Side-chain swaps in a minibinder against a bacterial cyclic nucleotide-binding domain protein

Target, a bacterial cyclic nucleotide-binding domain-containing protein: MNPSPQAPSLAAFLCTMGLDAALSEALCQRLPRLTLRAGQALLAQGAMQESAFYIEAGIARACHYTRDGQERCKEFYFEGELCLLYNSWLTGSPARYQLEALTELQVVRVPIALLDEPVWQPVCMALLRQQLGYKERKEAFLLLHSPEERYRELCHTFPHWPARLTQVQLANYIGISPVTLSRIRRRINTG

Starting minibinder, 65 residues: MISKEEKQAEQFKQFKELAKQLFDLWDDLELNDGDSFDDPEYFRKLLKKAFNFVDQLEDNSSKEK

Computed backbone of the complex, before any changes:
């Protein structure tokens, strides 16, 4: 028995999102692949975004670094996800977050300008719809849910995250302190 | 005469202006974990407008040529 890859190829991903299958295959054969070590930046905070990155292996994150040097990492990207900053793409503004490798990362670099080509419009619409739905759910999550409800929803929606992210990273994602999260996890695990 | 492609490009440009407002508010919401978020109803109104806009763009794109 041979296990299947967990994440689709970029070509399969784009085809599922609405790009022509032959075009998807041809494009993906010529796009460059990169390997990054943990901590390397894909896109520096304040820089202009020129590429999106499709994750074949590893985890990327989006962090805001404050003037004090504190990190506020709010988004995580796993295998099978296209990693980009939507505000920067849509408005042309400089990156408000740094995109960086959390682990060793294998990605396909996708020029951001491709998203603006007419043949890519179905992909753009699918990505935008997913993003709007995500933002709608996380707004309710942050404004209406208790800390325990947030953690339970995270585990339901992203069941593999608790095993792959640290307690600090999970706490930052759901907007609570690591101490609060530790108490919640203890209650859930004992109850 | 404006082609279908030019009409879609203009519609997407208008969506980008809406998206700027929405995503700027979103970044503030997310970076502050919802603290001091003054007007969640306005944010939700912008979300609804954005969904409707995406629906309109998809409908126009799905029509036969």

The binder laid two helices against a largely helical site. This comprised a greasy stretch (Leu90, Met125, Leu128, Leu132), a polar region (His64, Lys74, Asn87, Arg96, Tyr97) and flanking charges at Arg129 and Glu139. Throughout, residues numbered 64 or higher are the target's, and lower ones are the binder's. All structures and binding effects described here were predicted, not measured. Each step was compared with the parent sequence, the best design up to that point.

Step 1. Asp27→Glu/Glu30→Gly changed two acids on the first helix. Asp27 had bonded to Asn87 and Arg96, and Glu30 to Tyr97 and Lys138. The variant ranked far worse, and could not be placed reliably on the target. Lost polar anchors, or a helix loosened by glycine, may have been responsible.

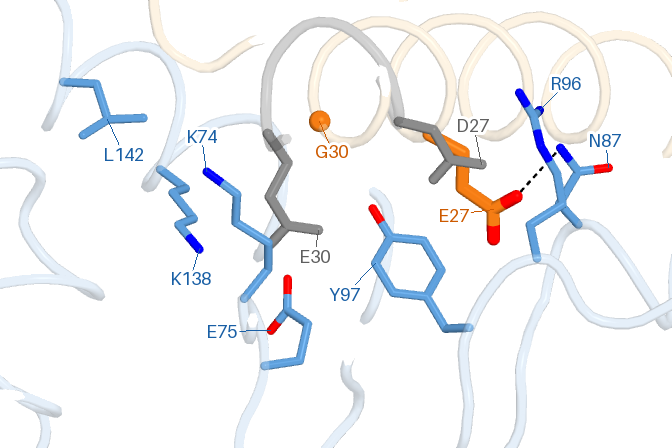
Asp27→Glu/Glu30→Gly near Asn87, Arg96, Tyr97 and Lys138, with old side chains gray, new ones orange and target residues blue. Only one of the repeated predictions is pictured each time, with dashes for its possible hydrogen bonds; the text follows the consensus of the predictions, so the two can differ.

Step 2. Phe12→Glu/Arg44→Trp/Phe51→Lys/Ser61→Ile replaced rings resting on Trp89, Met125 and Leu128 (Phe12) and on Leu132 (Phe51), a salt bridge to Glu139 (Arg44), and a serine grazing Gln121. It came out far behind in the prediction. Glu12 retained only Met125, Trp44 made no lasting contact, and Lys51 turned to Glu136. Putting charges on greasy surface was probably costly.

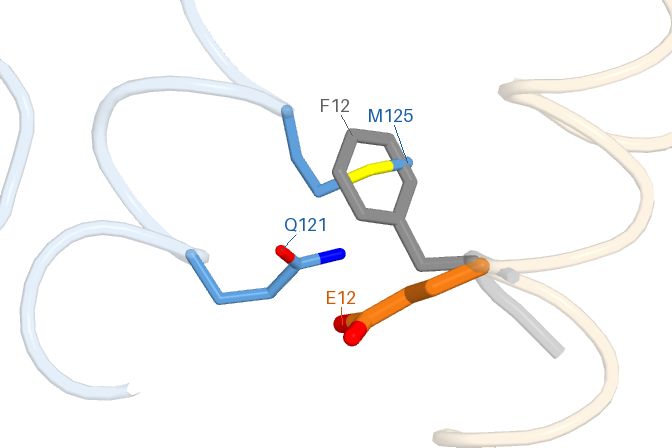
Phe12→Glu beside Gln121 and Met125, with the old binder overlaid on the new pose.

Step 3. Asp24→Lys reversed the charge of a residue hydrogen-bonded to Asn87. The ranking was essentially unchanged, and the parent sequence was retained. Lys24 lay against Thr91 instead, suggesting that the hydrogen bond was dispensable in this setting.

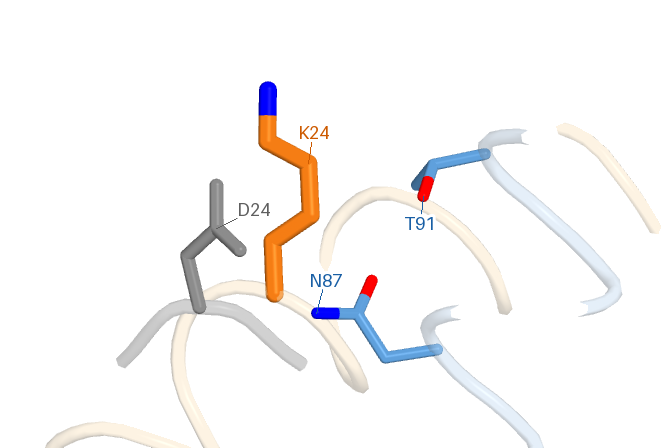
Asp24→Lys with Asn87 and Thr91.

Step 4. Asn32→Tyr enlarged a residue that only brushed Arg72. This design ranked worse. The tyrosine made equally little contact, so the interface offered no clear explanation.

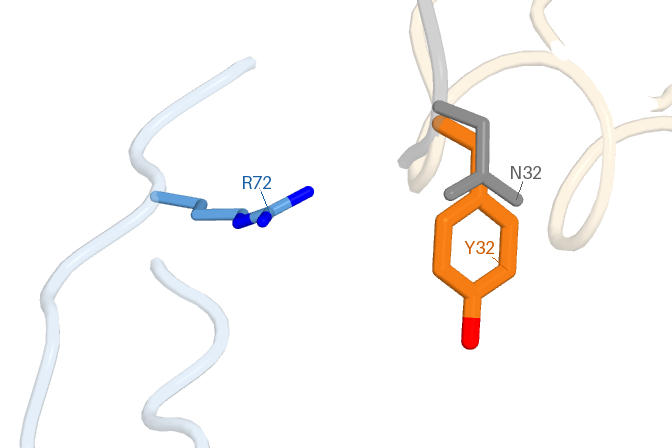
Asn32→Tyr next to Arg72.

Step 5. Leu31→Asp/Pro40→Leu altered a leucine nestled against His64 and Tyr97 and a proline touching Leu143. The pair was predicted to bind worse. Asp31 formed salt bridges with Lys74 and Arg96 but left His64, while Leu40 touched Glu139 and Leu143. The new bridges may not have repaid the loss of nonpolar packing.

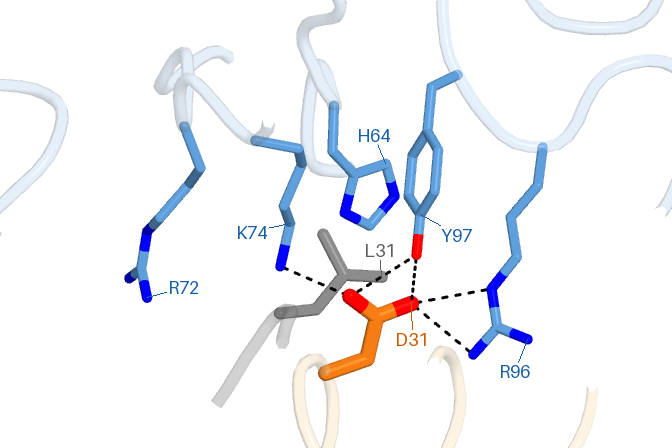
Leu31→Asp among His64, Lys74, Arg96 and Tyr97.

Step 6. Lys16→Leu/Leu29→Ile involved a lysine that lay on Leu90 and paired with Asp116, and a leucine contacting Glu139 and Leu143. The variant fell behind in the prediction. Neither new side chain engaged the target firmly, and the missing Asp116 bridge was one plausible cause.

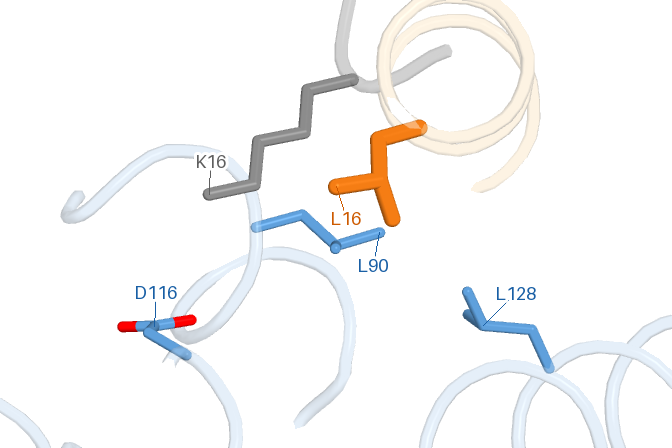
Lys16→Leu with Leu90, Asp116 and Leu128.

Step 7. Pro40→His/Lys48→Arg changed the proline on Leu143 and a lysine with no lasting target contact. The design ranked better and became the parent sequence. His40 kept Leu143 and added a hydrogen bond to Glu139, although neighboring contacts from Leu29 were lost. Since Arg48 stayed off the target, histidine was the likelier contributor.

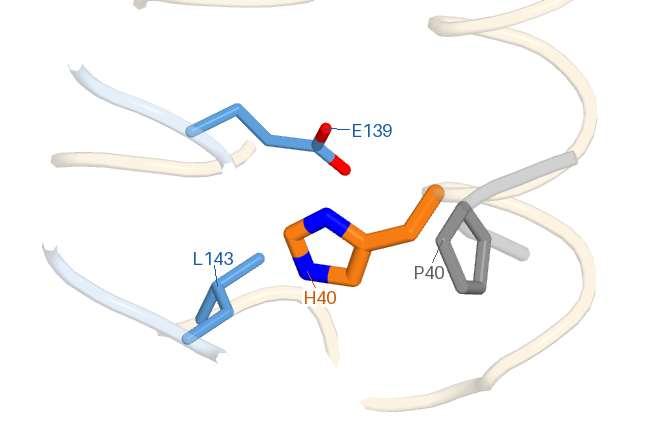
Pro40→His beside Glu139 and Leu143.

Step 8. In Phe12→Tyr/Leu22→Ala/Leu31→Ile/Val54→Leu, the old residues had touched Gln121, Cys124 and Met125 (Phe12), His64, Arg72, Arg96 and Tyr97 (Leu31), Arg129 (Val54) and, faintly, Leu132 (Leu22). The combination came out ahead in the prediction, and all four swaps were carried forward. Contacts changed modestly: Tyr12 gave up Cys124, Ile31 lost a backbone hydrogen bond to Arg72, and Ala19 gained Leu132. Subtle repacking may have helped, but no single swap could be credited.

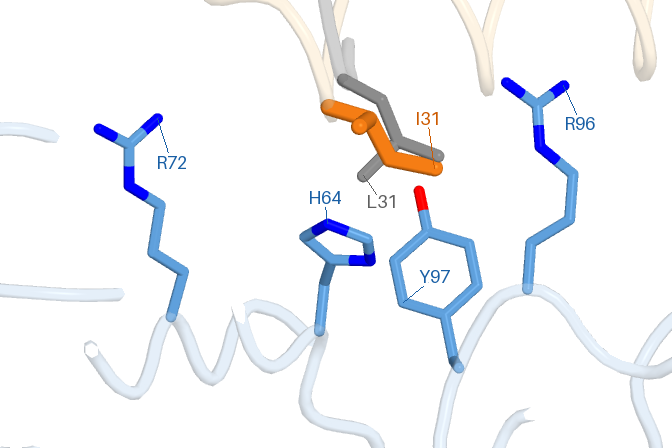
Leu31→Ile with His64, Arg72, Arg96 and Tyr97.

Step 9. Glu30→Ile/Leu57→Thr replaced the acid bonded to Tyr97 and Lys138, which also sat near the like-charged Glu75, and a leucine on Met125. The result ranked worse. Ile30 still touched Lys74 and Tyr97 but could form neither polar bond, and Thr57 lost Met125. These losses apparently outweighed any relief of repulsion.

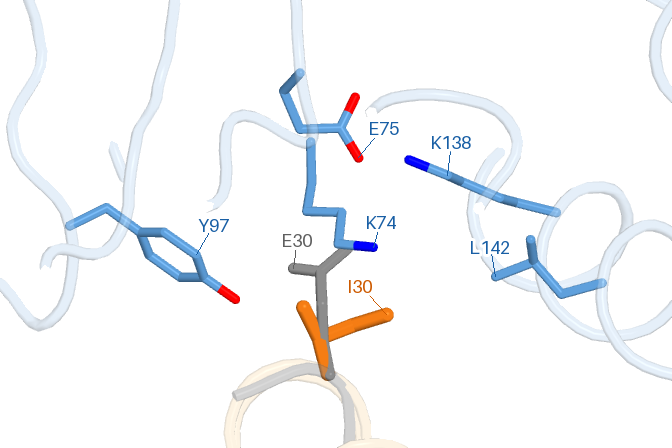
Glu30→Ile near Lys74, Glu75, Tyr97 and Lys138.

Step 10. Phe15→Leu shrank a side chain lying across Leu128 and Leu132. It was predicted to bind better and entered the parent sequence. Leu15 touched only Leu128, but Lys16 gained Leu90, Phe23 gained Asn87, and Asp55 paired with Arg129. The smaller residue may have let both helices settle more favorably.

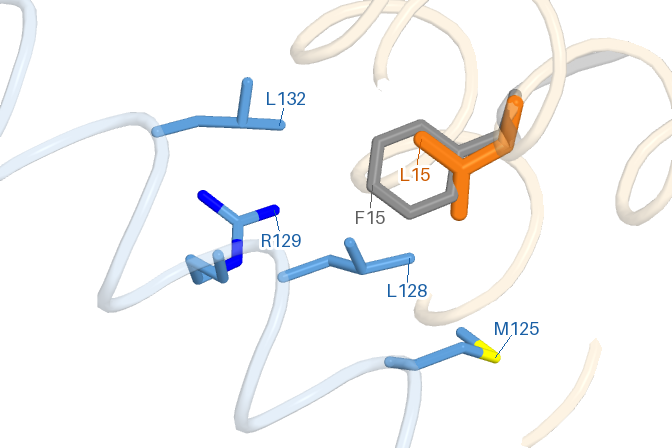
Phe15→Leu with Met125, Leu128, Arg129 and Leu132.

Step 11. His40→Met exchanged the ring that hydrogen-bonded to Glu139 and rested on Leu143. This single swap ranked far worse. Met40 touched Glu139 without bonding to it and missed Leu143, and the first helix also shed contacts. Histidine's combination of polarity and packing therefore seemed important.

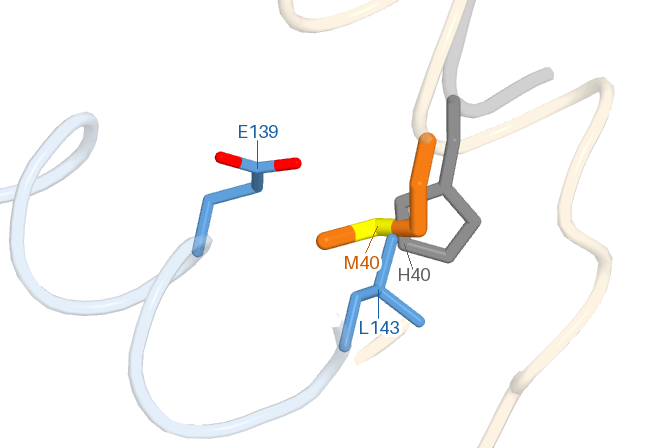
His40→Met beside Glu139 and Leu143.

Step 12. Tyr12→Phe/Phe23→Tyr/Asp27→Phe/Asp55→Gln altered the tyrosine on Gln121 and Met125, the phenylalanine enclosed by Tyr86, Leu90, Leu128, Leu132 and their neighbors, and acids bonded to Asn87 and Arg129, respectively. The design came out far behind in the prediction. Phe12 packed more widely, but Tyr23 lost Leu128 and Leu132, Phe27 abandoned Asn87, and Gln55 reduced a salt bridge to a hydrogen bond. Several losses probably added up.

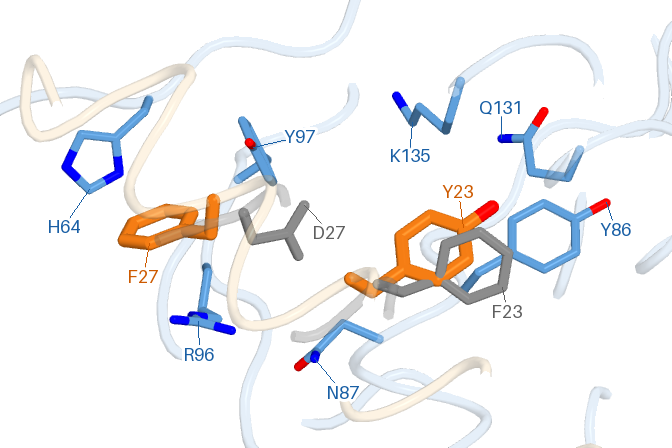
Phe23→Tyr/Asp27→Phe with Tyr86, Asn87, Arg96, Tyr97 and Lys135.

Step 13. Asp24→Lys/Asp28→Asn removed two acids that by now both paired with Arg96, with Asp24 also bonded to Asn87. The variant was predicted to bind worse. Lys24 made only glancing contact, and Asn28 kept a hydrogen bond to Arg96. Because Lys24 alone had been tolerated in an earlier parent sequence, losing both charges near the arginine was the likely problem.

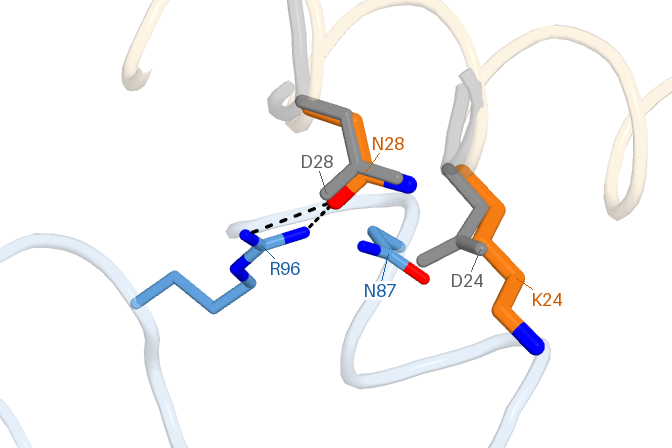
Asp24→Lys/Asp28→Asn with Asn87 and Arg96.

Step 14. Tyr12→Phe/Lys20→Tyr/Phe23→Tyr/Asp28→Leu changed the residues on Gln121 and Met125 (Tyr12), on Leu90 and Thr91 (Lys20), in the central pocket (Phe23) and paired with Arg96 (Asp28). It ranked far worse. Phe12 added Cys124 and Tyr20 added Asn87. Tyr23 hydrogen-bonded to the Leu128 backbone but lost Asn87 and Lys135, and Leu28 scarcely reached Arg96. A disturbed pocket and the lost bridge could both have contributed.

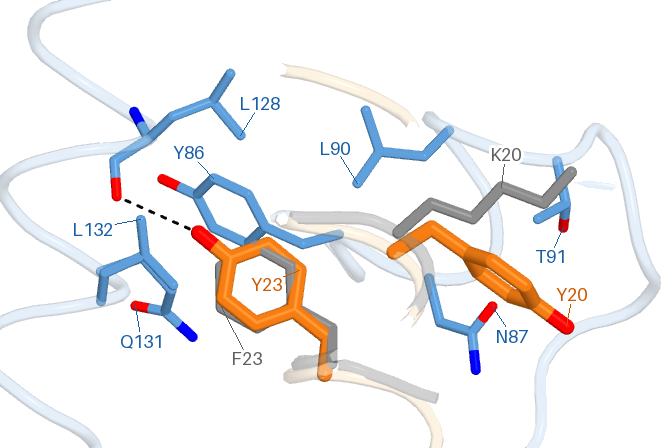
Lys20→Tyr/Phe23→Tyr among Tyr86, Asn87, Leu90, Thr91 and Leu128.

Step 15. Phe23→Tyr/Leu57→Tyr substituted the pocket phenylalanine and the leucine on Met125. The pair came out behind in the prediction. Tyr57 kept Met125, whereas Tyr23 made a backbone hydrogen bond with Asn87 but lost Leu128 and Gln131. Every design containing Tyr23 had fared worse, hinting that the pocket accommodated a hydroxyl poorly, though that swap was never tested alone.

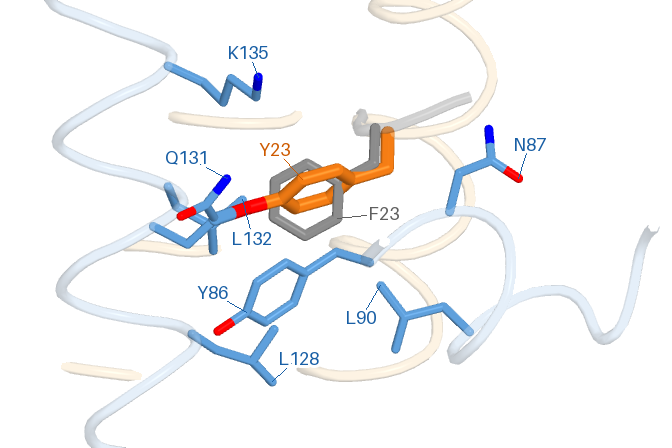
Phe23→Tyr with Tyr86, Asn87, Leu90, Leu128, Gln131 and Leu132.

Step 16. Asp55→Glu/Glu58→Arg changed the two acids salt-bridged to Arg129. The variant ranked worse. Glu55 made no stable contact, and Arg58 placed a positive charge beside the arginine. Repulsion in place of two attractions was the probable cause.

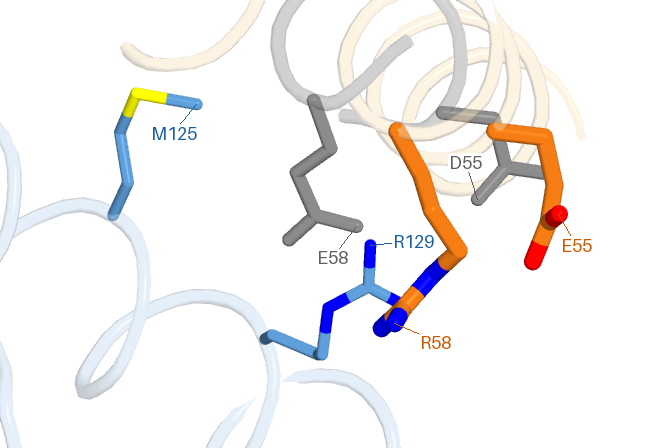
Asp55→Glu/Glu58→Arg near Met125 and Arg129.

The best design overall came from step 10 and carried Phe12→Tyr/Phe15→Leu/Leu22→Ala/Leu31→Ile/Pro40→His/Lys48→Arg/Val54→Leu. It ranked far better than the starting binder, and its interface was modelled with confidence.

Final sequence: MISKEEKQAEQYKQLKELAKQAFDLWDDLEINDGDSFDDHEYFRKLLRKAFNFLDQLEDNSSKEK

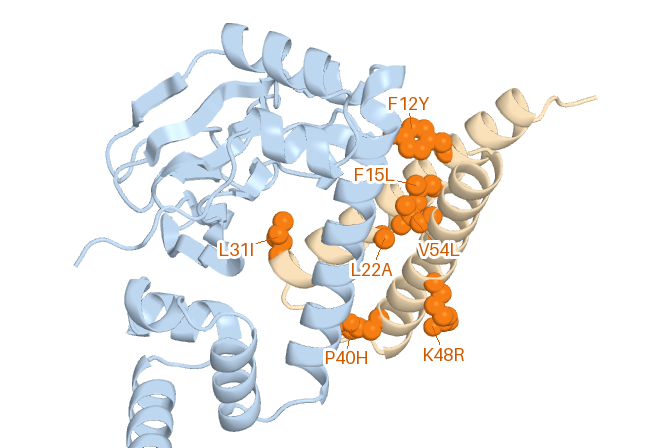
The final complex, with the target pale blue, the binder pale orange and side chains that differ from the start as orange spheres.

The predictions favored a nonpolar center on the binder: Phe23 in the pocket, Tyr12, Leu54 and Leu57 on Met125, Phe51 on Leu132, and leucine rather than phenylalanine at 15. Single swaps supported only Leu15 and His40, which both bonded to Glu139 and covered Leu143, so the other preferences were less certain. Around the center, the predictions favored complementary partners: Lys16 for Asp116, Arg44 for Glu139, Asp27 for Asn87, an acid at 24 or 28 for Arg96, Glu30 for Tyr97 and Lys138, and Asp55 and Glu58 for Arg129. Position 31 suited a nonpolar side chain against His64 and Tyr97. Designs fared worse with charges at 12, 31 or 51, tyrosine at 23 or 32, methionine at 40, or a positive charge facing Arg129.